# Fitting a minibinder to a glyoxalase-like surface

The surface our binder covers is a stretch of β-strands edged by loops, with aromatic and aliphatic side chains lying among polar ones. It belongs to a Glyoxalase/Bleomycin resistance-like N-terminal domain-containing protein. The binder, 67 residues long, meets it with an N-terminal loop and two helices.

Target sequence: MPRVSHFDIPVDDPARAQKFYEEVFDWKFDKWDGPMDYWLVKTGDDEPGINGGLSKRIPGQMGITNTINVPSVDEFTKKVIEKGGQLIVPKIAISKIGWFAQCMDTEGNAFGIIEMNEKAE

Starting binder: QPKKFFSKKEVAFIALFFAANRFIGASLNLKILLENGDDNKEDERELKEAIEMAKIAMKYLEKEYLQ

Predicted structure:
């Protein structure tokens, strides 16, 4: 059941990176009109796959990060810790969308977990 | 304006998720930079700015998303 549902690509040159993915894979980009530069990445329409995001790299940011859909952030946070991982950011509510936590695996890779729920507050 | 490929709900979800992750990632990287004693003031400034912009972005999304 838990599957990767989102990825984030850190880049040094957003225009160069977008052109690359557009030309190689025909990916589409929507620029967010909020206060930070962020591009939403559409990798397909109706076929199986996942969508993601693209943003300018910050110092120390390593590579692409994944977010995994889980049935319960509380349950899976406990499992992450029990199996040798770490909780980096405790559960937070994303209003009307779900609950999110950020974790680290046994290898030092950060990843997110999210529980979709329209009633999150 | 170019055609949008994501709905308003999708944009709000993905952008809020991005802002939260940026806050966390920049905060962690700043902690590591300071603990290592690196005298890289440009990286330190960039990380501090990223933290502040992520907080602003989360407040922006809560305001716009909640109506």
């Amino acid at each position: 059941m838990p599957r990767v549902s989102h990825f984030d690509i850190p880049v040094d040159d957003p225009a160069r990176a977008q052109k690359f993915y557009e030309e190689v894979f025909d990916w589409k980009f929507d620029k967010w009109d909020g206060p930070m530069d962020y591009w939403l990445v559409k990798t397909g329409d109706d076929e199986p796959g996942i969508n993601g995001g693209l943003s300018k790299r910050i110092p120390g940011q390593m590579g692409i990060t994944n977010t995994i859909n889980v049935p319960s952030v509380d349950e899976f946070t406990k499992k992450v810790i029990e199996k040798g991982g770490q909780l980096i950011v405790p559960k937070i509510a994303i209003s009307k969308i779900g609950w999110f936590a950020q974790c680290m695996d046994t290898e030092g890779n950060a990843f997110g977990i999210i529980e979709m729920n329209e009633k999150a507050e | 304006q170019p055609k949008k490929f994501f709905s308003k709900k999708e944009v709000a979800f993905i952008a809020l998720f991005f802002a939260a992750n940026r806050f966390i990632g920049a905060s962690l990287n700043l902690k590591i930079l300071l603990e290592n004693g690196d005298d890289n003031k440009e990286d330190e400034r960039e990380l501090k700015e990223a933290i502040e912009m992520a907080k602003i972005a989360m407040k922006y999304l809560e305001k716009e998303y909640l109506q």

Every structure and binding effect here is computed rather than measured. Each round makes changes to the parent, the best binder so far, and is judged against it.

## Round 1: K4P/F17A

Does K4P/F17A reduce the binder's predicted hold on the target?

Prediction: Yes, the hold is reduced. In the first helix, binder F17 rests against target H6, T67 and F100, whereas alanine reaches only H6. Binder position 4 only grazes the target either way. Lost packing may be responsible, though proline also constrains the loop. The start remains the parent.

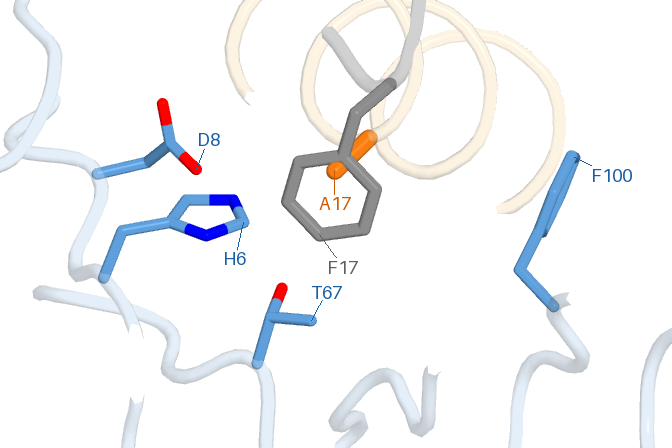
F17A beside target H6, D8, T67 and F100, with the old side chain gray, the new one orange and target residues blue. Throughout, dashed lines are the polar contacts of just the one model drawn; the text counts only contacts that most of the models share.

## Round 2: R22Q/I24G/A57V

Does R22Q/I24G/A57V improve modelled binding?

Prediction: No, it binds worse. Binder R22 hydrogen-bonds to target S55 and the K56 backbone, and the shorter glutamine does neither. Glycine gives up packing against target V89 and Q102, while valine keeps target W32 and M36 but loses P35. Any of these losses could contribute.

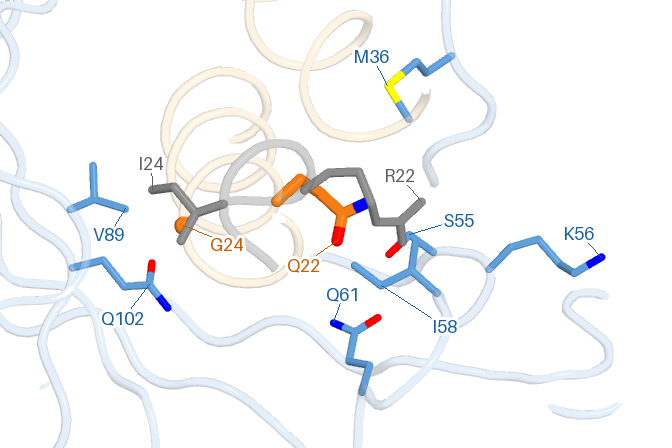
R22Q and I24G near target S55, K56, V89 and Q102.

## Round 3: F5Y/N21T/A54E

What is the computed binding outcome of F5Y/N21T/A54E?

Prediction: A large reduction. The binder shifts position, its residue 5 loses backbone hydrogen bonds to target D30 and K42, and its residue 21 leaves target F100. Glutamate, like the alanine before it, only brushes target M36. We cannot tell which change drives the shift.

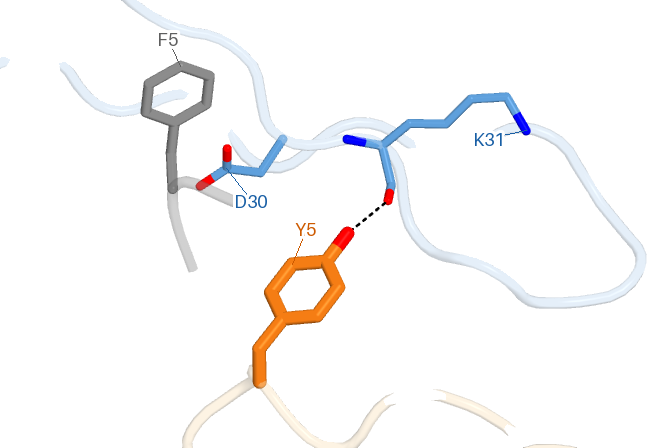
F5Y near target D30 and K31, with the old binder laid onto the new pose.

## Round 4: F17T/L47F/M53Y

Does F17T/L47F/M53Y loosen the modelled grip?

Prediction: Yes, greatly. The variant cannot be placed reliably on the target. Threonine puts a small polar group where a ring meets target H6, T67 and F100, while the new aromatics replace side chains lying against target I58/P59 and P35/M36. Lost packing and crowding are both plausible.

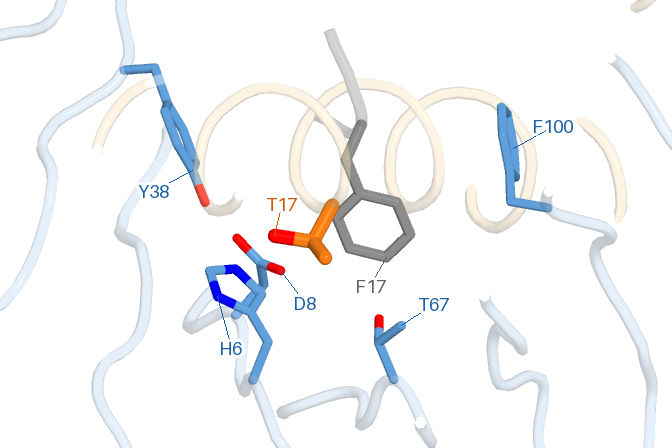
F17T with target H6, Y38, T67 and F100.

## Round 5: A15M/F17V

Is A15M/F17V expected to make the binder bind better?

Prediction: Yes, binding goes up. Methionine extends binder position 15 from target W32 to Y38 as well, and its flexible chain probably suits these rings. Valine at binder position 17 keeps target F100 and trades H6 and T67 for the hydrophobic I94 and I114. Either change could help, and both enter the parent.

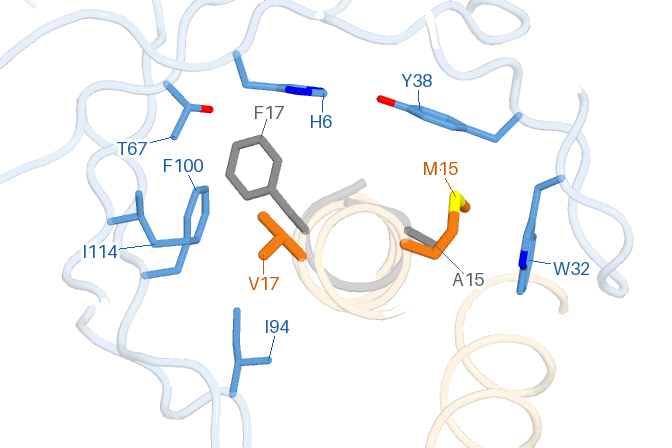
A15M and F17V among target W32, Y38, I94, F100 and I114.

## Round 6: F13I/I14L/Y65K

What does F13I/I14L/Y65K do to predicted binding?

Prediction: A large reduction. No dependable arrangement emerges. In the parent, F13 covers target I97, I114 and M116, I14 meets target H6, Y38 and L40, and Y65 has no steady partner. Both first-helix replacements stay hydrophobic, so shape may matter, although the lysine cannot be cleared of blame.

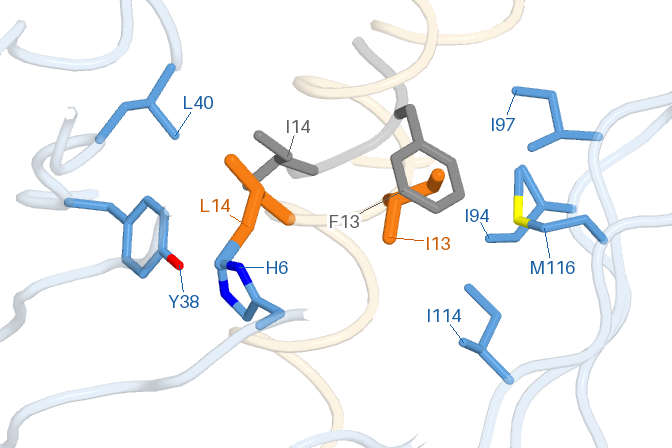
F13I and I14L with target H6, Y38, L40, I97, I114 and M116.

## Round 7: K3S/I24G/A57V

Does K3S/I24G/A57V weaken the computed hold?

Prediction: No, the hold becomes firmer. Binder S3 and the K4 backbone now hydrogen-bond to target D30, taking over from the backbones of binder F5 and F6. Glycine sheds packing against target V89 and I92, and valine retains target W32 and M36. All three changes are carried forward.

I24G/A57V also appears in round 2, which casts suspicion on R22Q there, though the parents differ.

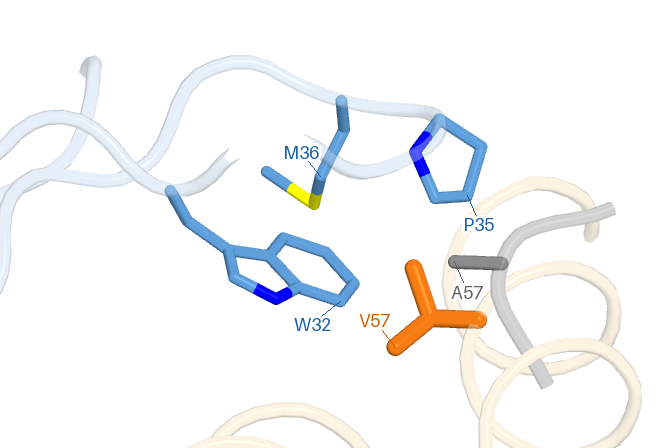
A57V beside target W32, P35 and M36.

## Round 8: F5L/F13Y

Does F5L/F13Y strengthen predicted binding?

Prediction: No, it binds worse. Leucine adds contact with target F29 and a backbone hydrogen bond to target K42. Tyrosine bonds to target S5 but leaves I97, and binder Y65 loses its bond to target W32. New hydrogen bonds need not pay their way, since a hydroxyl must shed water to form one.

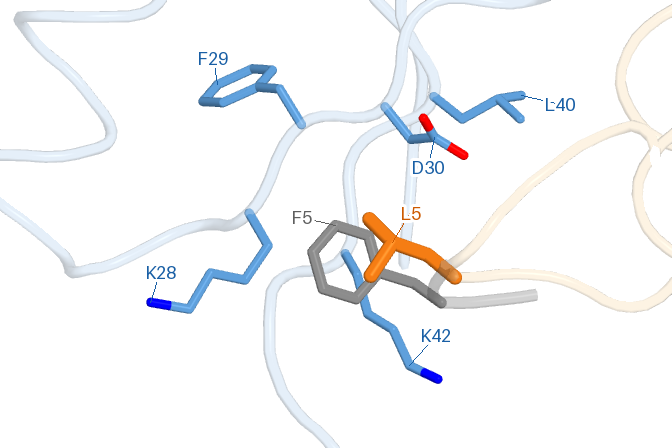
F5L with target K28, F29, D30 and K42.

## Round 9: V11M/V57Y/Y65V

What is the modelled outcome of V11M/V57Y/Y65V?

Prediction: A large drop in binding. All three changes converge on target W32. Methionine moves there from target L40, tyrosine adds bulk against W32, P35 and M36, and valine cannot keep binder Y65's hydrogen bond. Binder I56 also loses target P35, which suggests crowding along this loop.

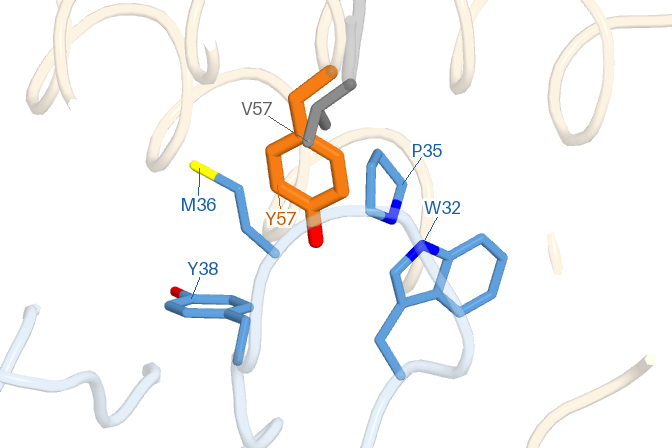
V57Y near target W32, P35, M36 and Y38.

## Round 10: L28F/D43F

Does L28F/D43F reduce the expected hold?

Prediction: Yes, sharply. In the parent, L28 lies against target I88 and D43 against target P59. Phenylalanines may be too bulky there, and one also removes a charge, but without a trustworthy placement that remains conjecture.

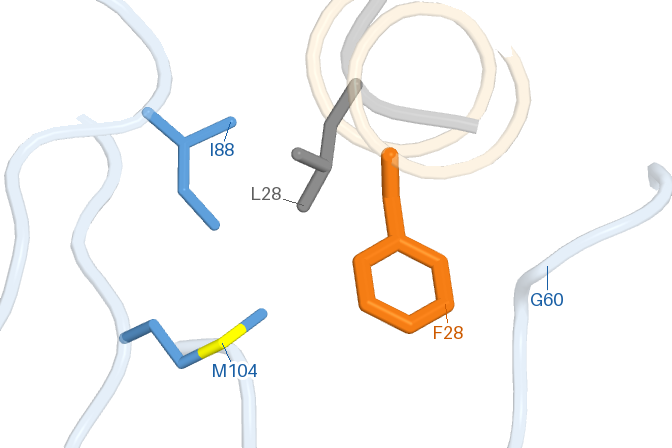
L28F with target G60, I88 and M104.

## Round 11: N21D/G25T

Does N21D/G25T raise computed binding?

Prediction: No, binding stays about the same. Aspartate loses a hydrogen bond to target T67 and packing against F100, but adds a bond to Q102. Threonine gains contact with target Q61 and bonds to Q102, as glycine's backbone does. Gains and losses may cancel, and the parent stays.

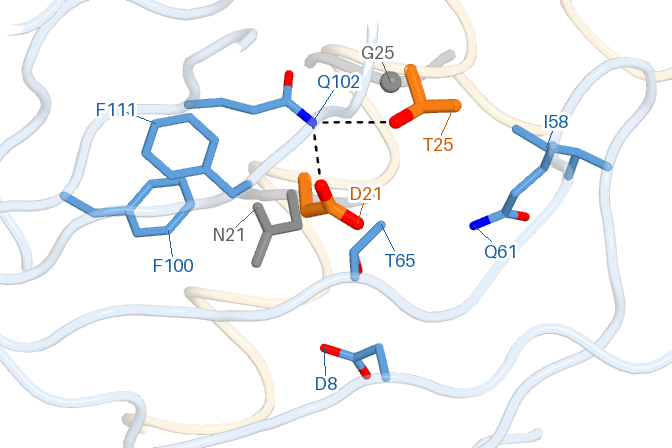
N21D and G25T near target Q61, T65, F100 and Q102.

## Round 12: K4R/L16W

How does predicted binding respond to K4R/L16W?

Prediction: No meaningful shift. Arginine adds a salt bridge to target D30 and a hydrogen bond to the target F29 backbone. Tryptophan keeps target I94 but loses I97, and binder L28 leaves target I88. The lost packing may offset the polar gains, and neither change is kept.

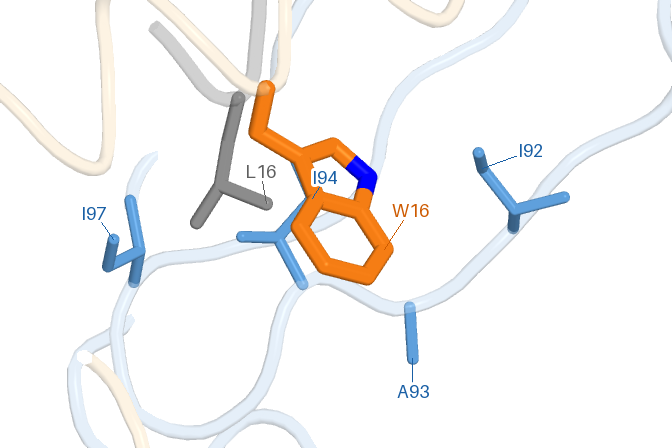
L16W beside target I92, A93, I94 and I97.

## Round 13: M15I/V57F/L61F

Does M15I/V57F/L61F weaken the modelled hold?

Prediction: Yes, by a wide margin. Isoleucine adds target L40 and binder F57 adds target P35, but binder position 61 loses target W32. As in round 9, a ring at binder position 57 coincides with binder I56 leaving P35. Crowding is a reasonable inference, though neither round isolates it.

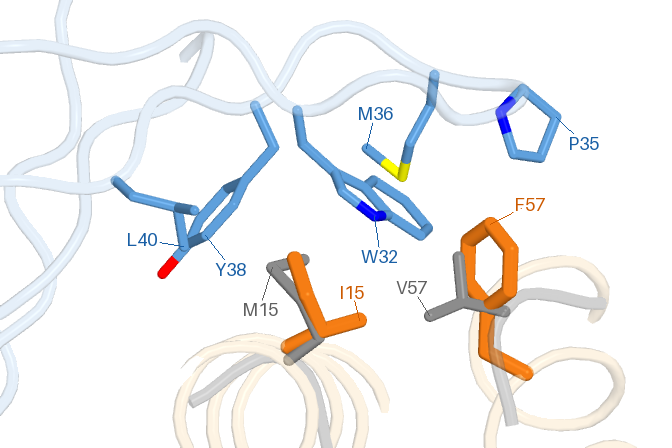
V57F and M15I among target W32, P35, M36, Y38 and L40.

## Round 14: I14M/G25H

Does I14M/G25H make for better predicted binding?

Prediction: Yes, binding goes up. Methionine keeps target H6 and L40 and exchanges Y38 for G52, perhaps reaching into the space that glycine leaves. Histidine rests against target Q61 and hydrogen-bonds to T65, replacing a backbone bond to Q102. Its polar ring plausibly suits this polar patch. Both changes join the parent, with the credit unresolved.

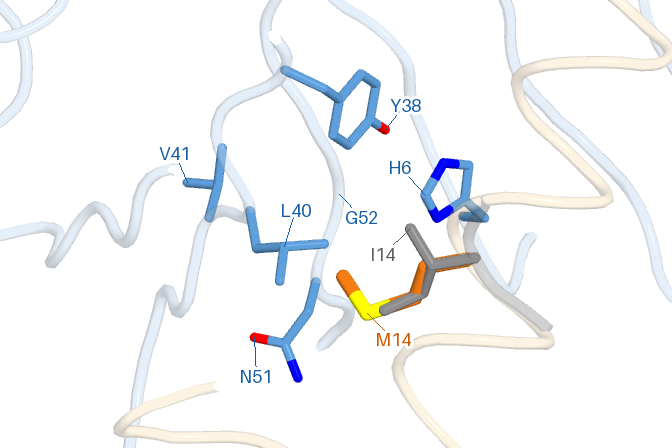
I14M with target H6, Y38, L40 and G52.

## Round 15: F5W/G24W

What is the computed effect of F5W/G24W on binding?

Prediction: A reduction. Both tryptophans add contacts, the first with target F29 and the second with target V89 and Q102. However, binder N21 loses target T65 and its backbone bond to Q102, and binder L28 loses target I88. The bulk at binder position 24 may push its neighbours away.

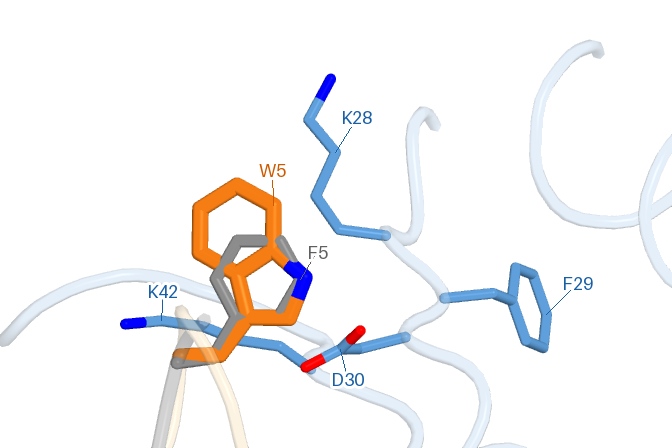
F5W beside target K28, F29, D30 and K42.

## Round 16: F5L/R22K/L47F

Does F5L/R22K/L47F loosen the predicted grip?

Prediction: Yes, severely. Lysine keeps the bond to the target K56 backbone but swaps target S55 for Q61. Leucine behaves as in round 8, phenylalanine retains target I58 and P59, and binder N29 leaves target G60. Arginine's branched hydrogen-bonding head may matter, but these contacts do not explain so large a drop.

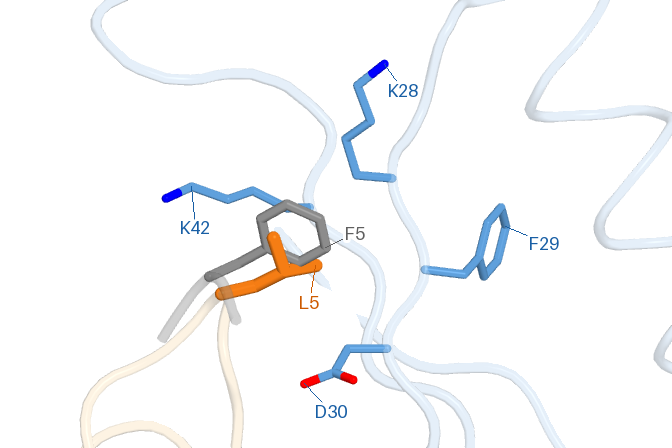
F5L near target K28, F29, D30 and K42.

## Round 17: H25T/M53E

Does H25T/M53E improve modelled binding?

Prediction: No, it stays about level. Threonine gives up the bond to target T65 but bonds to Q102 and touches I58 as well as Q61, possibly an even trade. Glutamate still lies against target M36. The parent is retained.

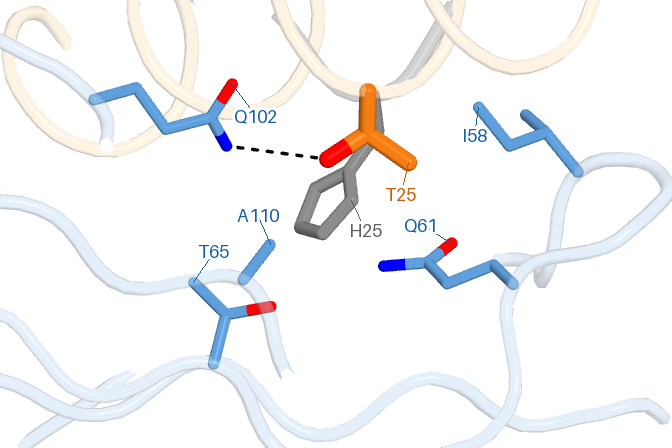
H25T with target I58, Q61, T65 and Q102.

## The resulting design

The overall best is the round 14 design, carrying K3S/I14M/A15M/F17V/I24G/G25H/A57V. It is predicted to bind far better than the start, with a confidently modelled interface.

Final binder: QPSKFFSKKEVAFMMLVFAANRFGHASLNLKILLENGDDNKEDERELKEAIEMAKIVMKYLEKEYLQ

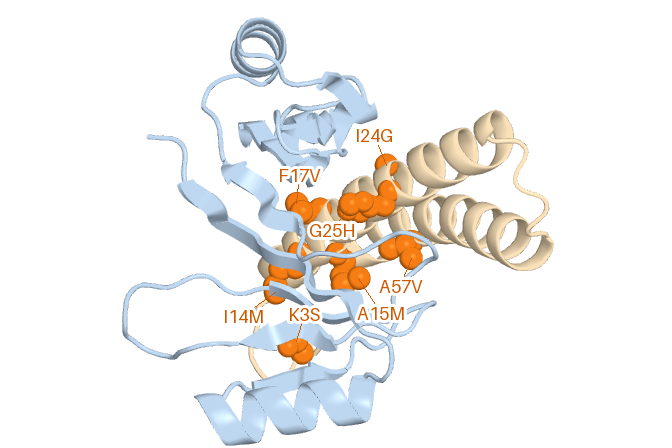
The whole complex, with the target pale blue, the binder pale orange and side chains that differ from the start as orange spheres.

## What does this target want from a binder?

The predictions favor a hydrophobic face on the first helix: F13 against target I114 and M116, flexible M14 and M15 against target L40, W32 and Y38, compact V17 against target H6 and T67, and the unvaried F18 against target M36 and Y38. Further along, they favor hydrogen bonding, with binder N21 reaching target T67 and Q102, binder R22 reaching target S55 and K56, and histidine or threonine at binder position 25.

In the binder's loop, the favored pattern is serine at 3 beside target D30 and phenylalanine at 5. In the second helix, it is aliphatic V57 and L61 and hydrogen-bonding Y65, all around target W32.

The predictions disfavor variants that replace binder F5, F13 or R22, put alanine or threonine at 17, or add aromatic bulk at 24, 28, 43, 47 or 57. Because the changes come in groups, these warnings apply most firmly to the combinations tried. Across them, an added contact is best judged alongside what its neighbours lose.